# Designing a minibinder for a THUMP domain-containing protein

The target is a THUMP domain-containing protein from the TACK group.

Target sequence: MIEDFNLLATTARGNERAMCNELYFLLKDNLQDAEAKTSKTKVRGLIVAKTALEPVGVMEKLRCILTEQPYAFRYALRIVPIERVVPTELEAIKMAAAELAAEKIFEGQSFRVTVEKRFTEIHSKDIIEAAVGDITAKVDLHNPDWIIQIEVLGSLTGVSVIKPSDVLAVVKEKML

Starting minibinder: MSEEEEGEVVLAEVNYVFDPDDDDYDSFEFYALAKKNGKVVFTLEEKFRFPVENSRENADKAFEAFIDKVEEAAQ

Co-folded model of the target and the binder:
């Protein structure tokens, strides 16, 4: 598995190889990332990727491709940008979330936390409390400006501070 | 001062808890925390299992209901 990944994608269980190929072609051929890498994970239905492009900016480009060429997305269900990969430890998660929040969340903006966890004994409540940490921005559960996205993959955790629209929900968006 | 007595709700959505032995269902855990003056005054946790075909859509609906319950309890 790629350990310095900056994209995460989900697909139907059993389609991991096809999903890797699909995302690889999107990054390499459509987005001209000659160094793109994709790999399966130990989690069924989950793959990761490393793009040389800025991962949050890639999401806008992928959405444009989805709109213009929806047939290019046969296997992807959800694609998420990952801004930091840290060890799966509460303090490491807290520090990554705080650093990203300080860079992105401005005065008057709101946030919420979302956690997806796989292969860890750490309780979700502890992860959430660590991610919130000392962040002073207002929490908005319904219409946040920002999502602190925590993606736990065993010993490694992806952390992002992204807008709700920075996640590509392929099935939902094809129906628009 | 009424502001000092209101809880601030901190909410997490745990959309996915992976079970390698269950190919038919996805598991989700919802957790909420409310604080007043920096102290935890209330928590709520709920767990759901949904068929994999539409698990995230069902989890989103359950999460909206969970948020409403948490906000009501924090009043």
């Amino acid at each position: 598995m790629i350990e310095d990944f900056n994209l995460l994608a989900t697909t139907a269980r059993g389609n991991e190889r096809a999903m890797c190929n699909e995302l690889y072609f999107l990054l390499k051929d459509n987005l001209q990332d000659a160094e793109a890498k994709t790999s399966k994970t130990k989690v069924r239905g989950l793959i990761v990727a490393k793009t040389a492009l800025e991962p949050v900016g890639v999401m806008e480009k992928l959405r444009c491709i989805l709109t213009e060429q929806p047939y290019a997305f046969r296997y992807a269900l959800r694609i998420v940008p990952i801004e930091r990969v840290v060890p799966t430890e509460l303090e490491a998660i807290k520090m990554a979330a705080a650093e990203l929040a300080a860079e992105k969340i401005f005065e008057g903006q709101s946030f919420r936390v979302t956690v997806e966890k796989r292969f860890t004994e750490i309780h979700s409540k502890d992860i959430i409390e660590a991610a919130v940490g000392d962040i002073t921005a207002k929490v908005d559960l319904h219409n946040p400006d920002w999502i602190i996205q925590i993606e736990v993959l065993g010993s490694l955790t992806g952390v992002s501070v992204i807008k709700p629209s920075d996640v590509l929900a392929v099935v939902k968006e094809k129906m628009l | 001062m009424s502001e000092e007595e209101e809880g601030e709700v901190v909410l997490a959505e745990v959309n996915y808890v992976f079970d390698p032995d269950d190919d038919d269902y996805d598991s989700f855990e919802f957790y909420a925390l409310a604080k007043k003056n920096g102290k935890v005054v209330f928590t709520l946790e709920e767990k759901f299992r949904f068929p994999v075909e539409n698990s995230r859509e069902n989890a989103d609906k359950a999460f909206e209901a969970f948020i409403d319950k948490v906000e009501e309890a924090a009043q």

Every structure and binding outcome here is a computational prediction, and none comes from an assay.

## The binder's first strand

Problem: Binder Val14 rests against the target's Ser124. Is leucine in place of Val14 a gain, a loss or a wash?

Solution: A predicted loss. Leucine only grazes target Thr114, Val115 and Glu116, and binder Glu64 loses its hydrogen bond to target His142. Valine's branched shape may suit a strand better.

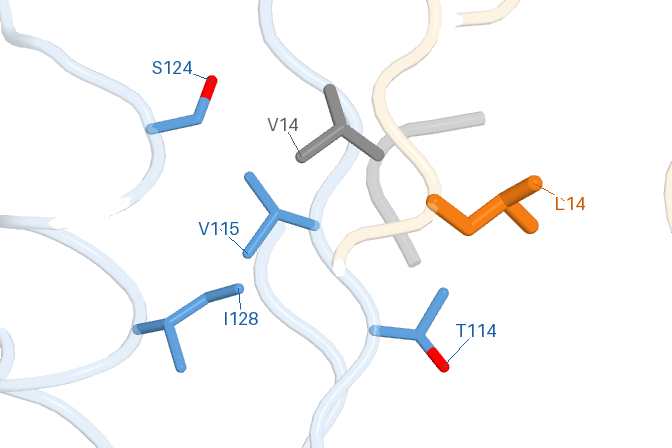
Leucine (orange) in place of Val14 (gray), with target Thr114, Val115, Ser124 and Ile128 in blue. Here and below, any dashes link polar atoms that lie close in one sampled model; only those that persist from model to model count as bonds in the text.

Problem: Binder Glu13 pairs its backbone with target Val113 and Val115. Does serine in place of Glu13 damage the interface?

Solution: No, binding is predicted to benefit, and this becomes the current lead. Serine settles against target Ile128, where a small, uncharged side chain probably fits more easily.

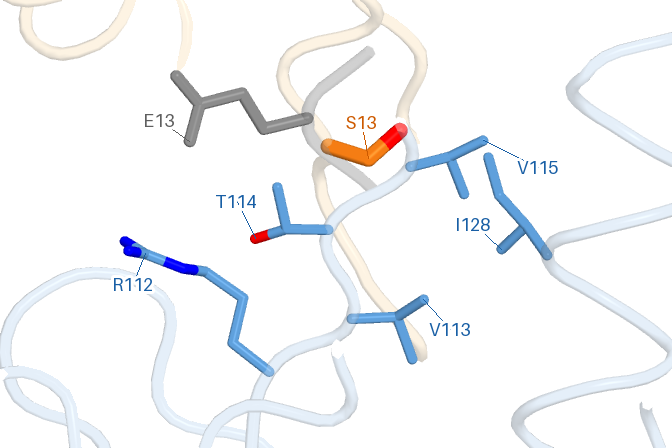
Serine in place of Glu13, with target Val113, Val115 and Ile128.

## The loop, helix and second strand

Problem: In the binder's loop, Phe18 lies against target Val43, Arg118 and Phe119 and pairs its backbone with Lys117. Does leucine in place of Phe18 make a poorer binder?

Solution: Yes, a poorer one in the model. Leucine holds no lasting contact, and binder Tyr16 also loses its backbone bond to target Lys117. A broad ring may be needed to anchor the loop.

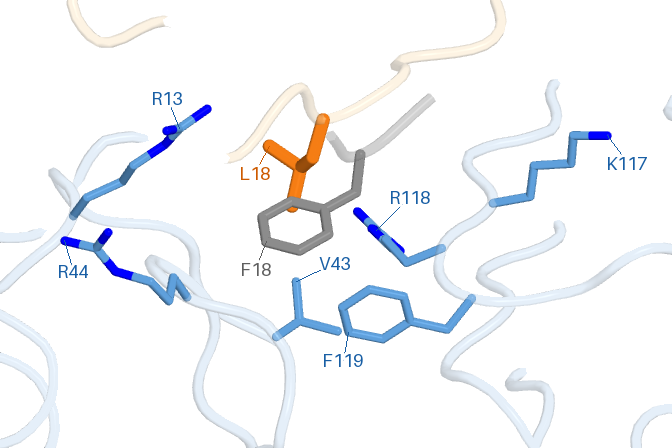
Leucine in place of Phe18, with target Val43, Lys117, Arg118 and Phe119.

Problem: Arg56, on the binder's helix, forms a salt bridge with target Glu116, touches Arg78 and sits near Arg118. Phenylalanine in place of Arg56: gain, loss or wash?

Solution: A large predicted loss. The ring touches only target Arg78. The salt bridge apparently outweighs any repulsion from the nearby arginines.

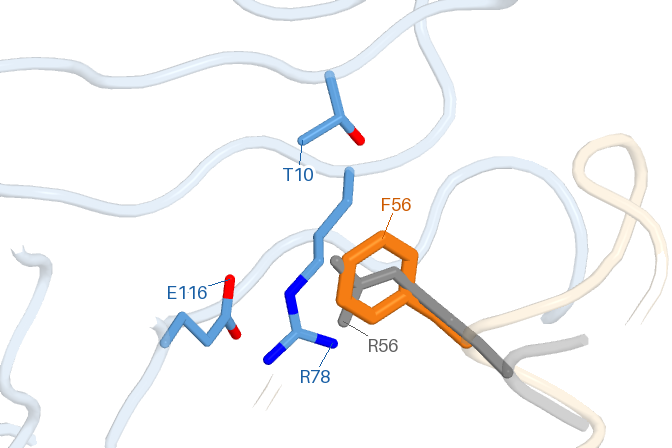
Phenylalanine in place of Arg56, with target Arg78 and Glu116.

Problem: Binder Phe18 sits among target Val43, Arg118 and Phe119. Does glutamate in place of Phe18 harm the interface?

Solution: Yes, predicted binding suffers. Glutamate finds no stable partner, and binder Tyr16 and Asp23 lose contacts too. Despite the target's arginines, charge seems a poor substitute for a ring.

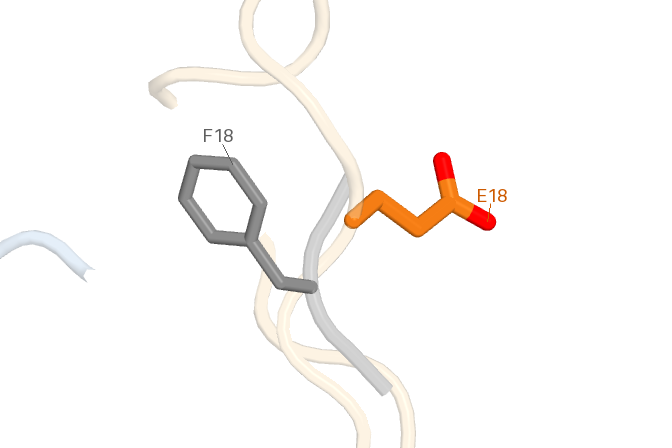
Glutamate in place of Phe18, with the old binder laid onto the new pose and no target residue near enough to draw.

Problem: Tyr25, on the binder's second strand, just brushes target Arg13. Does asparagine in place of Tyr25 give a poorer binder?

Solution: No, it is predicted to bind better and becomes the current lead. Asparagine makes no lasting contact, but binder Asn15 now meets target Val115 and Ser124, and Phe18 reaches target Arg13. The benefit looks indirect, perhaps from the loop settling differently.

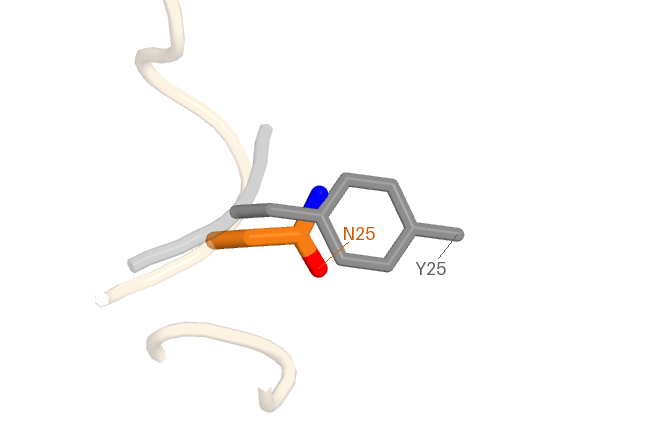
Asparagine in place of Tyr25, with no target residue near enough to draw.

Problem: Binder Tyr31 leans on Lys125 and Ile128 of the target's helix and hydrogen-bonds to Glu129. Is leucine in place of Tyr31 a gain, a loss or a wash?

Solution: A predicted wash, so tyrosine stays. Leucine keeps the packing without the hydrogen bond, while binder Leu33 reaches target Lys125 and Glu129, possibly compensating.

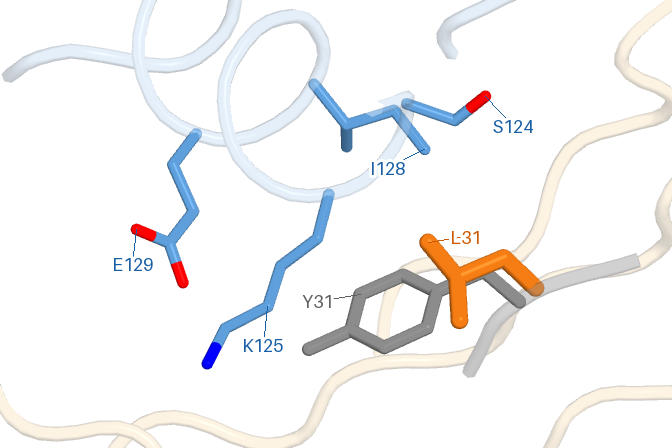
Leucine in place of Tyr31, with target Lys125, Ile128 and Glu129.

Problem: Binder Phe18 now touches target Arg13, Val43, Arg44, Arg118 and Phe119. Does methionine in place of Phe18 damage the interface?

Solution: Yes, binding is expected to suffer. Methionine keeps target Val43, Arg118 and the backbone bond to Lys117 but gives up the rest. A flexible chain seems unable to cover what the ring covers.

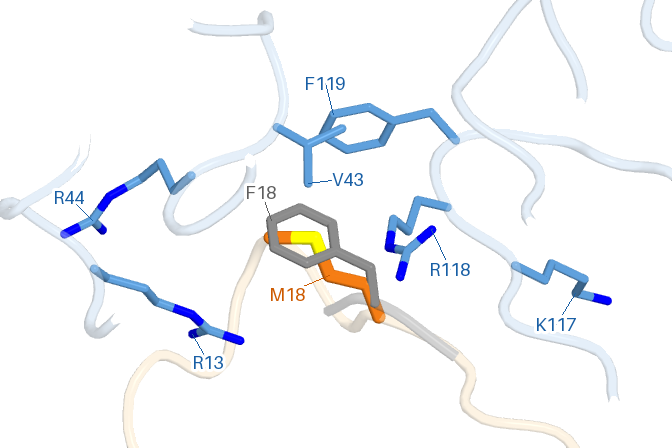
Methionine in place of Phe18, with target Arg13, Val43, Arg44, Arg118 and Phe119.

Problem: Binder Arg56 touches target Arg78 and pairs with Glu116. Does tryptophan in place of Arg56 make a poorer binder?

Solution: Yes, far poorer by prediction. Tryptophan touches both partners but cannot form a salt bridge. As with phenylalanine, the missing charge is the likely cause.

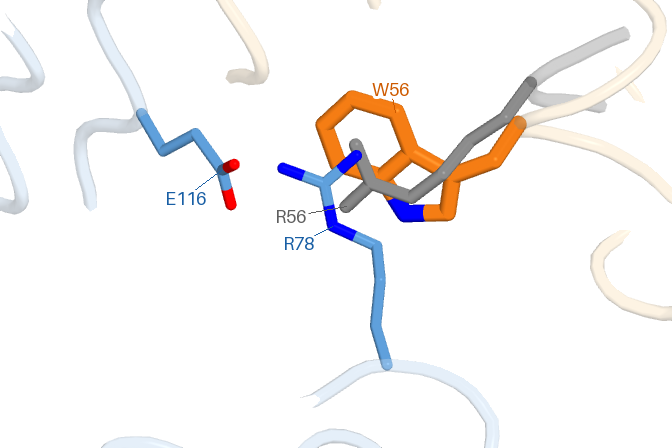
Tryptophan in place of Arg56, with target Arg78 and Glu116.

## Along the binder's strands

Problem: In the current lead, Ala12 touches target Leu141. Lysine in place of Ala12: gain, loss or wash?

Solution: A predicted loss. Lysine still touches Leu141, so the contacts do not explain it. A positive charge may be unwelcome beside that leucine and the target's Arg112.

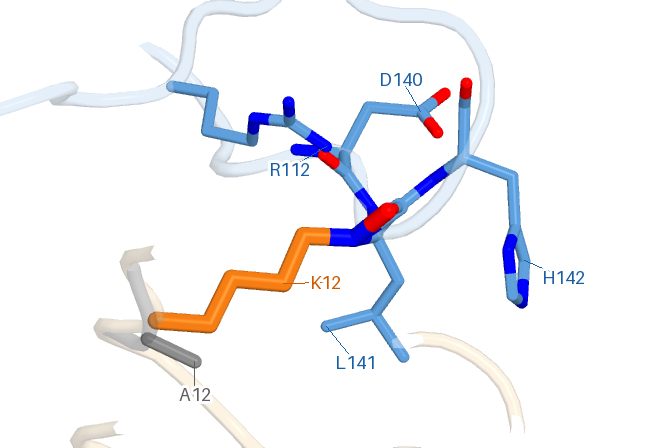
Lysine in place of Ala12, with target Arg112 and Leu141.

Problem: Binder Tyr16 pairs its backbone with target Val115 and Lys117 and lies against Glu116. Does histidine in place of Tyr16 harm the interface?

Solution: Yes, modelled binding suffers. Histidine keeps those contacts and even adds a hydrogen bond to Glu116, which leaves the loss unexplained.

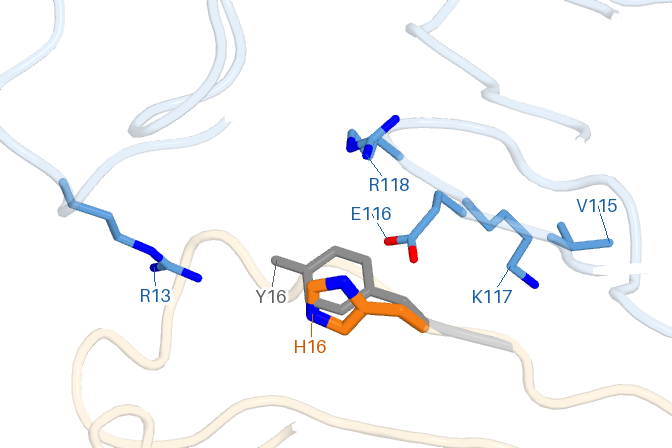
Histidine in place of Tyr16, with target Val115, Glu116 and Lys117.

Problem: Binder Glu29 hydrogen-bonds to target Ser124. Does arginine in place of Glu29 give a poorer binder?

Solution: Yes, a much poorer one in the model. Arginine loses the bond and finds no lasting partner. The target's nearby Lys117 may also repel it.

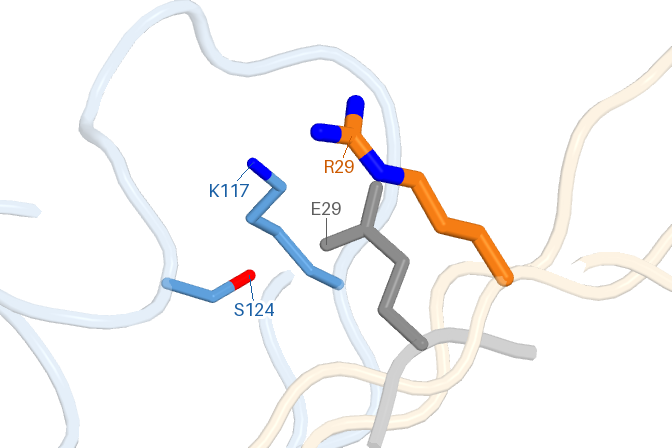
Arginine in place of Glu29, with target Lys117 and Ser124.

Problem: Binder Ser13 rests against target Ile128. Is methionine in place of Ser13 a gain, a loss or a wash?

Solution: A predicted loss. Methionine still touches Ile128, but binder Asn15 lets go of target Ser124, and Phe18 of target Arg13. Like the original glutamate, it may be too long for this spot.

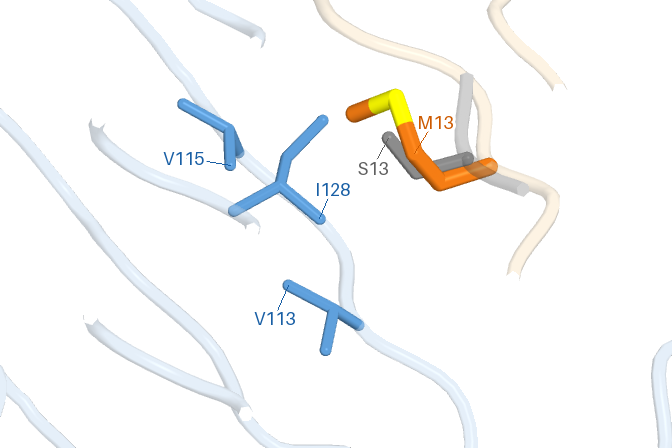
Methionine in place of Ser13, with target Val113, Val115 and Ile128.

Problem: Binder Val14 now only skims target Thr114 and Val115. Does phenylalanine in place of Val14 damage the interface?

Solution: Yes, binding is predicted to suffer. Its backbone bonds to target Val115, but binder Phe18 loses touch with target Arg13. As with leucine, extra bulk seems to buy no useful packing.

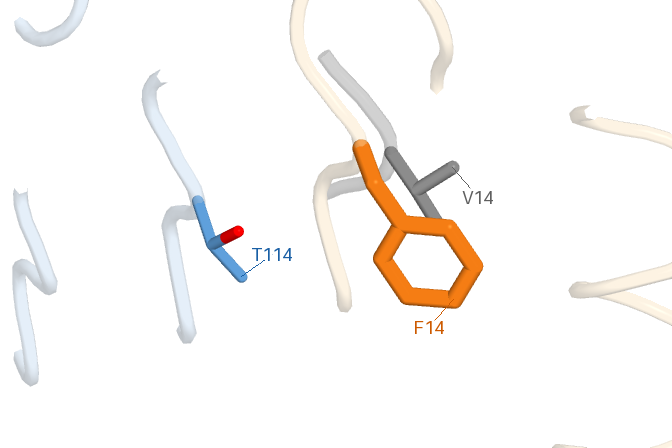
Phenylalanine in place of Val14, with target Thr114.

## The loop and the flanking contacts

Problem: Binder Phe18 contacts target Arg13, Val43, Arg44, Arg118 and Phe119, with a backbone bond to Lys117. Does tyrosine in place of Phe18 make a poorer binder?

Solution: No, this step improves predicted binding and gives the current lead. Tyrosine keeps most of the packing and the backbone bond, and adds a hydrogen bond to the backbone of target Arg44. It likely helps by retaining the ring while supplying a hydroxyl.

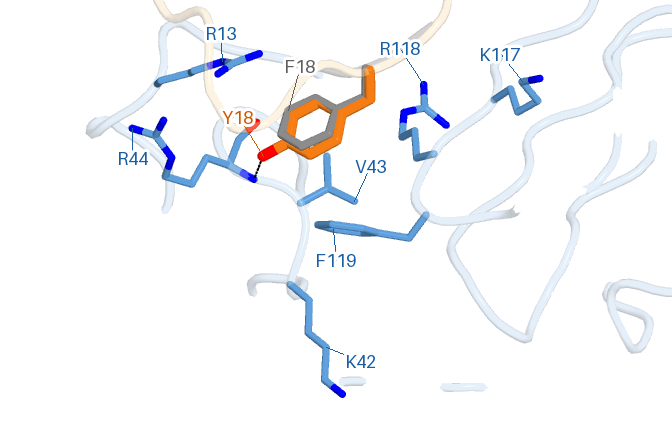
Tyrosine in place of Phe18, with target Arg13, Val43, Arg44, Arg118 and Phe119.

Problem: Ile67, on the binder's helix, lies against target Leu141 and His142. Glutamate in place of Ile67: gain, loss or wash?

Solution: A predicted loss. Glutamate keeps both contacts and gains a salt bridge to target Arg112 and a hydrogen bond to His142, but binder Glu64 and Tyr31 lose their hydrogen bonds to the target. Burying a charge beside Leu141 may cost more than it returns.

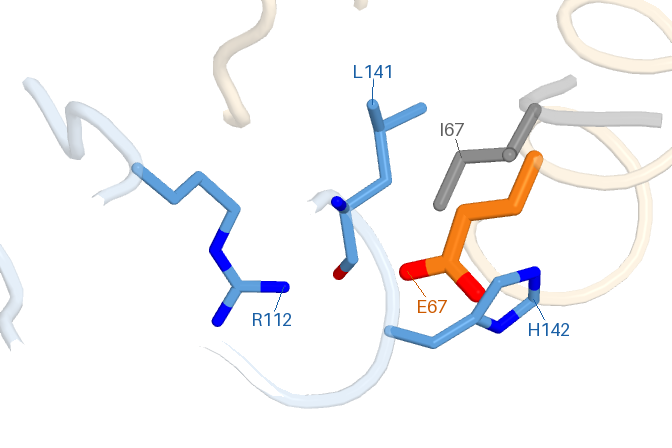
Glutamate in place of Ile67, with target Arg112, Leu141 and His142.

Problem: Binder Glu71 touches target His142 and hydrogen-bonds to it. Does aspartate in place of Glu71 harm the interface?

Solution: No, predicted binding holds, and glutamate stays. Aspartate keeps the hydrogen bond, although binder Glu64 loses its own to His142. Either acid seems to serve.

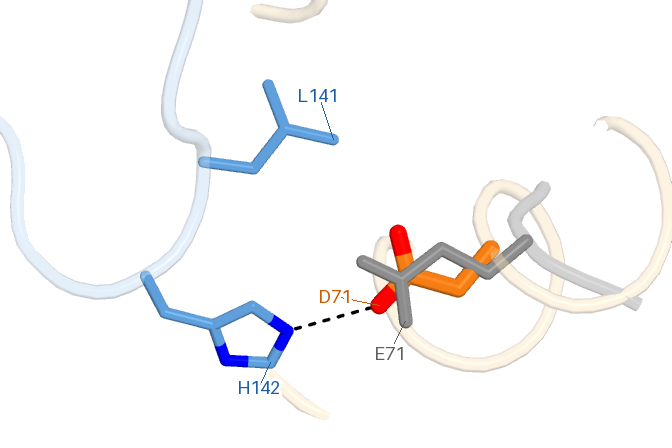
Aspartate in place of Glu71, with target Leu141 and His142.

Problem: Binder Glu29 hydrogen-bonds to target Ser124. Does aspartate in place of Glu29 give a poorer binder?

Solution: Yes, a poorer one by prediction. The bond survives, but binder Pro20 leaves target Phe119, and Glu71 loses its bond to target His142. The shorter acid may reach Ser124 only by shifting the binder.

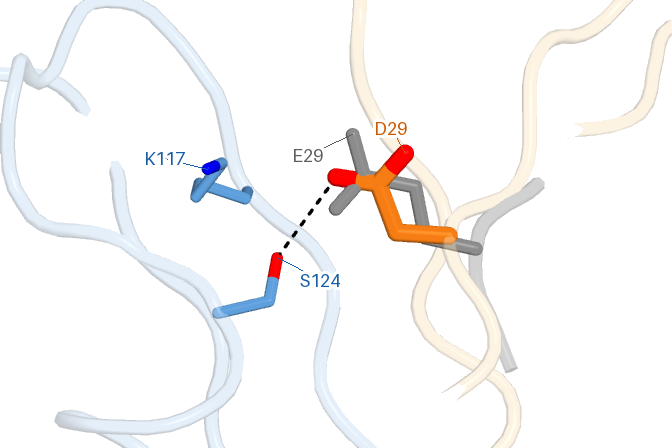
Aspartate in place of Glu29, with target Lys117 and Ser124.

## The whole interface

The best design carries three replacements, Ser13, Asn25 and Tyr18, and is predicted to bind far better than the starting one.

Final sequence: MSEEEEGEVVLASVNYVYDPDDDDNDSFEFYALAKKNGKVVFTLEEKFRFPVENSRENADKAFEAFIDKVEEAAQ

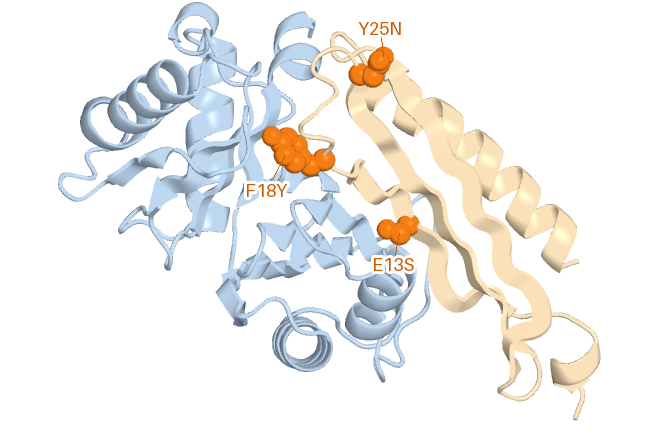
The final complex, with the target in pale blue, the binder in pale orange and the changed side chains as orange spheres.

The predictions favor a binder strand paired with the target's Val113 to Lys117, carrying compact side chains at binder positions 12 to 14 and tyrosine rather than histidine at 16. In the loop they favor an aromatic ring at 18, preferably tyrosine, which also reaches the backbone of target Arg44. Binder Asp23 pairs with target Arg13 and Arg44 alongside it.

On the second strand, they favor asparagine over tyrosine at 25 and glutamate at 29 for target Ser124, while 31 accepts tyrosine or leucine. On the helix, they favor arginine at 56 for target Glu116, hydrophobic isoleucine at 67 for Leu141, and either acid at 71 for His142.

The largest predicted losses come from an aromatic ring at binder position 56 and a reversed charge at 29. The predictions also argue against removing the ring at 18, adding bulk at 12 to 14, and putting an acid at 67.